# Mutating a nanobody against a VapC ribonuclease

A single arginine stands among the glutamates and aromatic rings of this largely helical binding site. The target is a VapC toxin family PIN domain ribonuclease from unclassified Chloroflexota, and the binder is a nanobody. All structures and binding effects here come from computation rather than measurement.

Target: MQCCNRGPKVIYLDTSALVKRYVEERGSEIIHTFFEKEEGKFTAKIAYVEALAAFSRRRREGGISGNDYVSLCHLFESEWETYMDIVELTDEVLKATRRLIDSYPLRGLDAIHLASALLIRDKTREEITFICSDKNLLDAA

Starting nanobody: QVQLVESGGGLVQAGGSLRLSCAASGFTSDGYTAAWYRQAPGKEREWVAAINWSTGKTKYADSVKGRFTISRDNAKNTVYLQMNSLKPEDTAVYYCYVFYRRQYWGQGTQVTVSA

Backbone model:
Amino acid sequence: MQCCNRGPKVIYLDTSALVKRYVEERGSEIIHTFFEKEEGKFTAKIAYVEALAAFSRRRREGGISGNDYVSLCHLFESEWETYMDIVELTDEVLKATRRLIDSYPLRGLDAIHLASALLIRDKTREEITFICSDKNLLDAA
Amino acid sequence: QVQLVESGGGLVQAGGSLRLSCAASGFTSDGYTAAWYRQAPGKEREWVAAINWSTGKTKYADSVKGRFTISRDNAKNTVYLQMNSLKPEDTAVYYCYVFYRRQYWGQGTQVTVSA
């Protein structure tokens, strides 16, 4: 089960899931429902750079207009500061990624997201719903 | 569905004040962001201010910090932009913006600041 907990308490979004709030694609509908709830929304700090890169790529490929790109970036930056709880890339997170990569076929950024989510679960003692679109990352979670 | 109705634009002398309103309908009060943009003739549309509807937290462009205040009225689903100490360079069409699953734009209201 890729989303282990259906509770309304806390969710963690990797970059692929986070981008779906801002750019309509398969799966965006479920992401919108998470933002319509008051539950805490976590992600890793690297998602900032990755999301902006994704928006820029979509503009270059003609998937969004220049005006839509500008407003989308401002929206994202506003919500990054006002909606998201950010997990820092600490030595603790980095050490956890080593065991995850040893155990699962994860890319480096996916391992950072999963390690960050596990750290929040451990520190808060709450169940965290992990939201992503990568099958390998879902299988590891 | 989602509808944005703007009001409050007009002509004002430099140093004066105006309050813009944007009544929004068709969605809940949670999980969206409202903002104001403006566009002067011959220039690109520029972001002015944003407010997270759920938390009330705000963010401002440097050019308007300390002079403009974005706020909300939850009961009326209305966003405001209080503009004080207006300058001629604030002259523009002001657009209400809401993000609720996608971007929505108002039709704009003209603000003209005379010297």

Residues are numbered sequentially along each chain, not by an antibody scheme. Each step mutates the working design, the best nanobody so far, and is compared with it.

## Q103E

What does Q103E, in CDR3, do to affinity for the target?

Prediction: It leaves affinity about the same. The glutamine hydrogen-bonds to target S71, whereas the glutamate forms a salt bridge with target K123 in a different pose. Q103 stays.

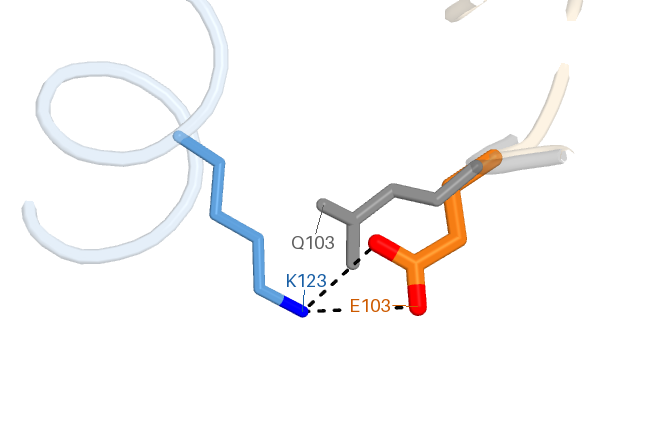
Q103E near target K123, with the old binder overlaid on the new pose, the old side chain gray, the new orange and target residues blue. Only one of the repeated predictions is pictured each time, with dashes for its possible hydrogen bonds; only those that persist from model to model count as bonds in the text.

## R101F

True or false: with R101F, in CDR3, the nanobody binds less well than the working design.

Prediction: True, it binds far less well. The arginine forms salt bridges with target E29 and E36 and rests against H32, while the variant has no reliable modelled position. A neutral ring cannot pair with those acids, which probably explains the loss. R101 stays.

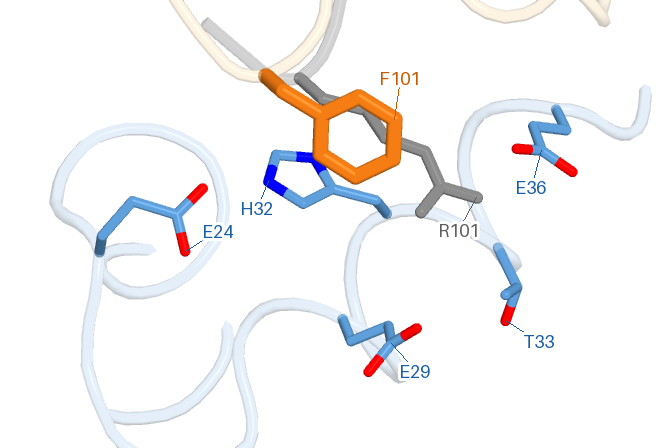
R101F with target E29, H32 and E36.

## F99E and R101L

What consequence do the CDR3 mutations F99E and R101L have for binding?

Prediction: Binding becomes far weaker. No dependable complex emerges. F99 normally lies against target R21 and L75, so the pair removes both that ring and R101's salt bridges. Either loss could be responsible, and neither mutation is kept.

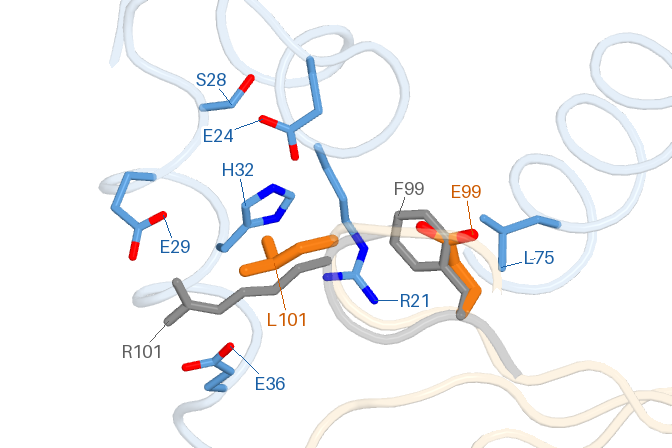
F99E and R101L overlaid on the earlier pose, near target R21, E29, E36 and L75.

## K59E and F99W

Would one anticipate weaker binding with K59E in CDR2 and F99W in CDR3?

Prediction: Yes, much weaker binding is anticipated. The variant cannot be placed with confidence. K59 forms salt bridges with target E77 and E81, which a glutamate would likely repel, and tryptophan may crowd target R21 and L75. The effects cannot be separated, and both mutations are dropped.

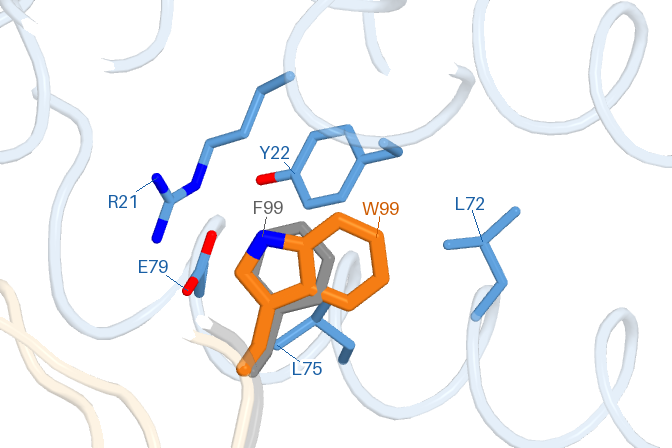
F99W overlaid on the earlier pose, near target R21, Y22 and L75.

## Y32R and K57H

With Y32R in CDR1 and K57H in CDR2, is binding tightened or loosened?

Prediction: Greatly loosened, by the look of it. The variant's placement is uncertain. Binder Y32 only grazes target R21 and Y83, while K57 leans on target T82. A new arginine might repel R21, but these modest contacts leave the cause open. Neither mutation is kept.

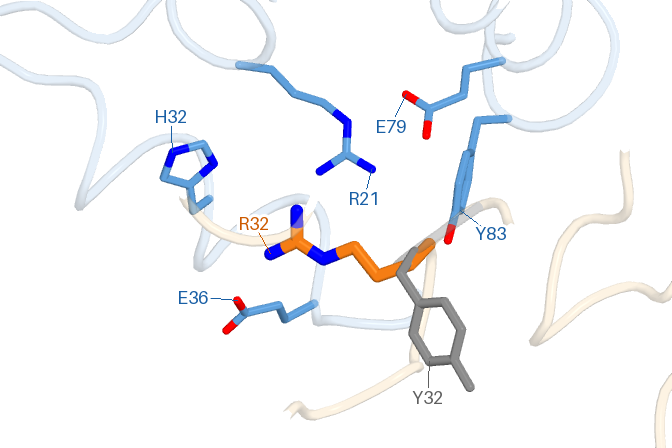
Y32R overlaid on the earlier pose, near target R21 and Y83.

## T55N

What does T55N, in CDR2, do to affinity?

Prediction: It raises it. Threonine scarcely reaches target T82, whereas asparagine hydrogen-bonds to that residue's backbone. The longer reach of the amide plausibly supplies the gain. T55N joins the working design.

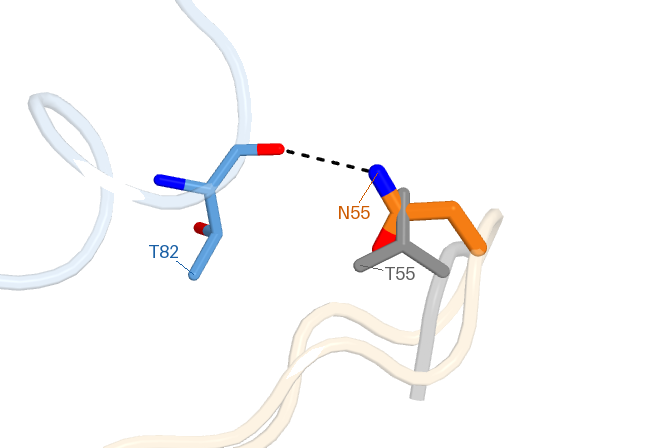
T55N with target T82.

## S54Y

True or false: with S54Y, in CDR2, the nanobody no longer binds as well.

Prediction: False; it binds about as well. Serine just brushes target Y83. Tyrosine lies against target E36, K37, E38 and Y83 and hydrogen-bonds to the backbone of E36 and K37. Why the added contact brings no gain is unclear. S54 stays.

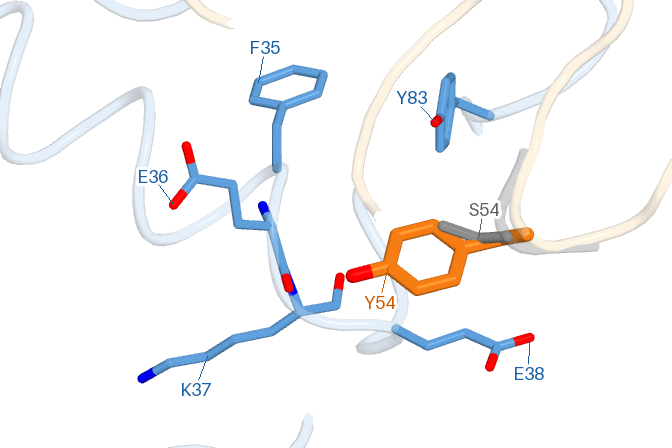
S54Y with target E36, K37, E38 and Y83.

## D30Y

How does D30Y, in CDR1, affect binding?

Prediction: Binding becomes stronger. Aspartate makes only glancing contact with target E36, and in the starting model it sits near the like-charged E38. Tyrosine spreads across target E36, K37 and E38, hydrogen-bonding to E38. Removing a negative charge from this acidic neighborhood may matter more than adding the ring. D30Y is carried forward.

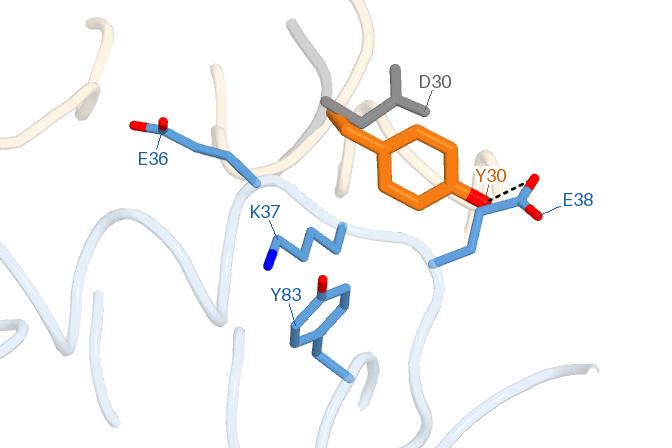
D30Y with target E36, K37 and E38.

## Y100F

Would one expect Y100F, in CDR3, to bind less well than the working design?

Prediction: No, comparable binding is expected. Either ring rests against target E36, suggesting that the hydroxyl contributes little. Y100 stays.

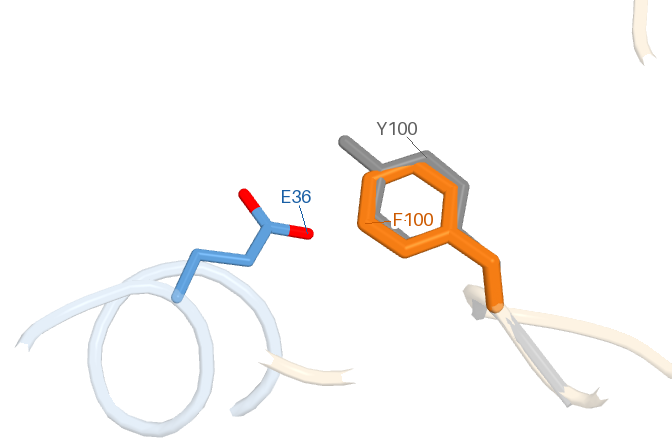
Y100F with target E36.

## Y32A and N52V

Do Y32A in CDR1 and N52V in CDR2 tighten or loosen binding?

Prediction: They appear to tighten it. Binder position 32 skims target R21 before and after, and valine touches target Y83 as asparagine does. Binder Y30 even loses its hydrogen bond to target E38. The contacts do not explain the gain, and neither mutation can be credited alone. Both enter the working design.

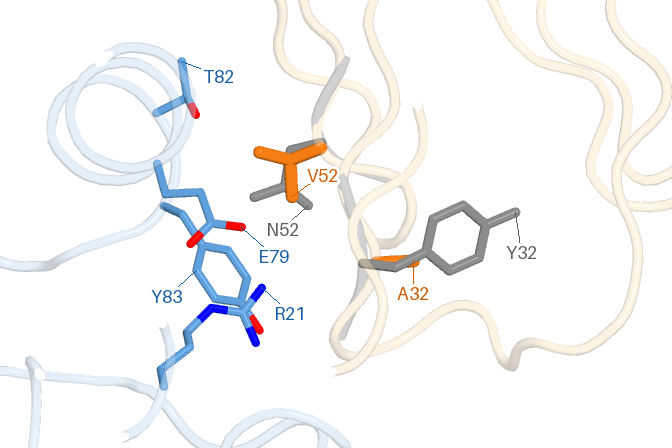
Y32A and N52V with target R21 and Y83.

## V52Y and R101L

What happens to affinity with V52Y in CDR2 and R101L in CDR3?

Prediction: It falls sharply. The tyrosine keeps valine's contact with target Y83, adds E79 and T82, and hydrogen-bonds to S78. Leucine touches target E29 and H32, with a backbone hydrogen bond to H32, but the arginine's salt bridges vanish.

Elsewhere, binder S54 and F99 gain contacts, while Y30 leaves target K37 and E38, and G31 loses its backbone hydrogen bond with target F35. The missing charge is a likely cause, given R101F, though V52Y may contribute. Both are dropped.

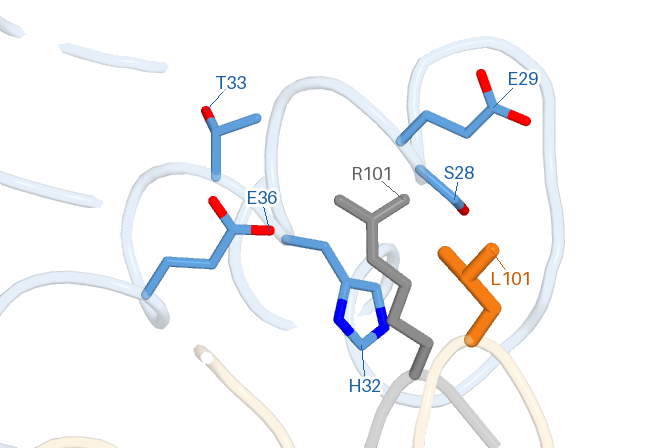
R101L with target E29, H32 and E36.

## F99L

True or false: F99L, in CDR3, binds less well than the working design.

Prediction: True, and by a wide margin. Phenylalanine sits against target R21 and L75, but leucine yields no trustworthy complex. Being hydrophobic seems insufficient here, perhaps because a flat ring fits better between arginine and leucine. F99 stays.

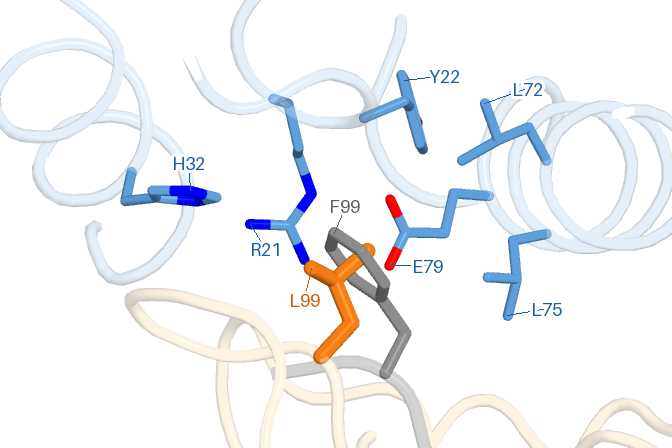
F99L with target R21, Y22 and L75.

## S54N and Y97L

What follows for binding from S54N in CDR2 and Y97L in CDR3?

Prediction: Binding becomes weaker. Asparagine turns serine's faint contact with target Y83 into closer packing and a hydrogen bond. Leucine settles against target L75, where tyrosine only skirts S71 and L75. Binder F99 and Q103 also gain contacts, but G31 loses its backbone bond with target F35. That loss may contribute, though the contacts give no clear explanation. Neither mutation is kept.

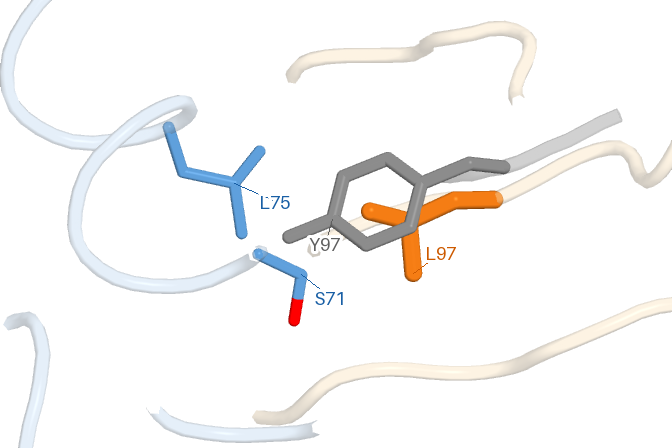
Y97L with target S71 and L75.

## Y30N

Would one anticipate weaker binding from Y30N, in CDR1?

Prediction: No, similar binding is anticipated. Asparagine keeps tyrosine's contact with target E36 but not K37 or E38. Binder G31 trades its hydrogen bond with target F35 for one to Y83, N55 loses its bond to target T82, and V52 and K59 adjust their contacts. Position 30 thus seems to tolerate a neutral residue without a ring. Y30 stays.

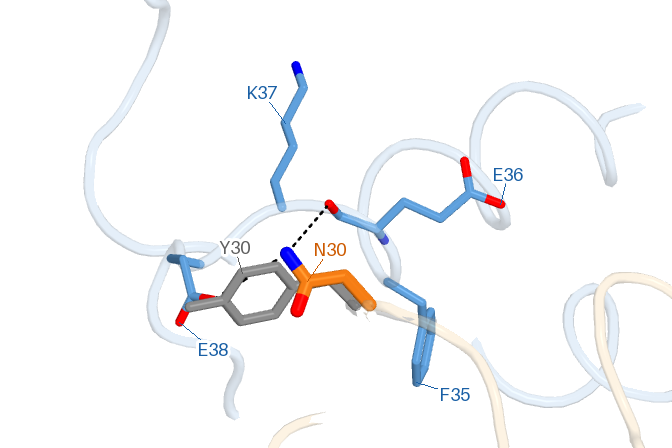
Y30N with target E36, K37 and E38.

## F99V

With F99V, in CDR3, is binding tightened or loosened?

Prediction: Much loosened, it seems. No convincing pose is found. Valine, like leucine, probably cannot replace the ring's fit against target R21 and L75. F99 stays.

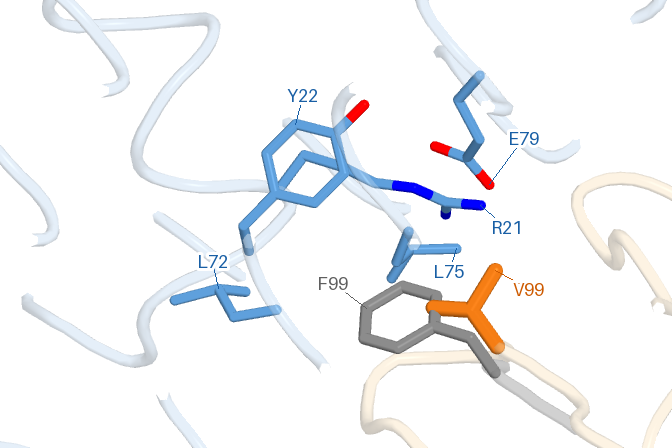
F99V with target R21, Y22 and L75.

## What this target wants

The best design carries D30Y, Y32A, N52V and T55N. It is predicted to bind far better than the start, with a confidently modelled interface.

Final nanobody: QVQLVESGGGLVQAGGSLRLSCAASGFTSYGATAAWYRQAPGKEREWVAAIVWSNGKTKYADSVKGRFTISRDNAKNTVYLQMNSLKPEDTAVYYCYVFYRRQYWGQGTQVTVSA

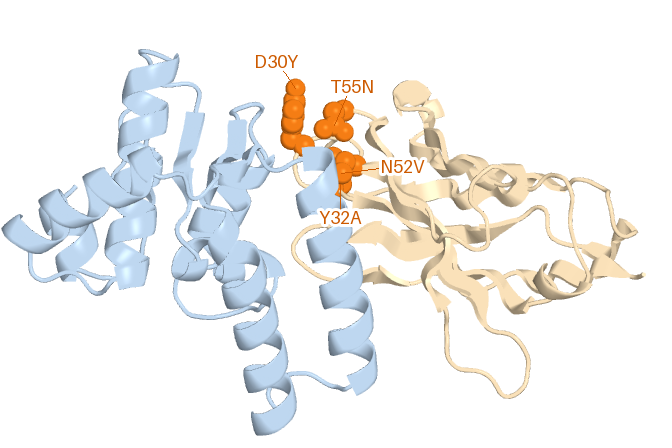
The final complex, with the target pale blue, the nanobody pale orange and side chains that differ from the start as orange spheres.

The predictions favor phenylalanine at binder position 99, against target R21 and L75, and arginine at 101, paired with target E29 and E36. Lysine at 59 also suits target E77 and E81, though it is never changed alone. Throughout this core, the nanobody matches the target's acids with positive charges while fitting a ring against its arginine and leucine.

Around the core, the predictions favor neutral tyrosine or asparagine at binder position 30, asparagine at 55 to reach the backbone of target T82, and alanine at 32 together with valine at 52. Either tyrosine or phenylalanine serves at 100.

They argue against an acid at binder position 30, an aliphatic replacement for F99 and a hydrophobic replacement for R101. Extra contacts alone, as with S54Y, do not guarantee better predicted binding.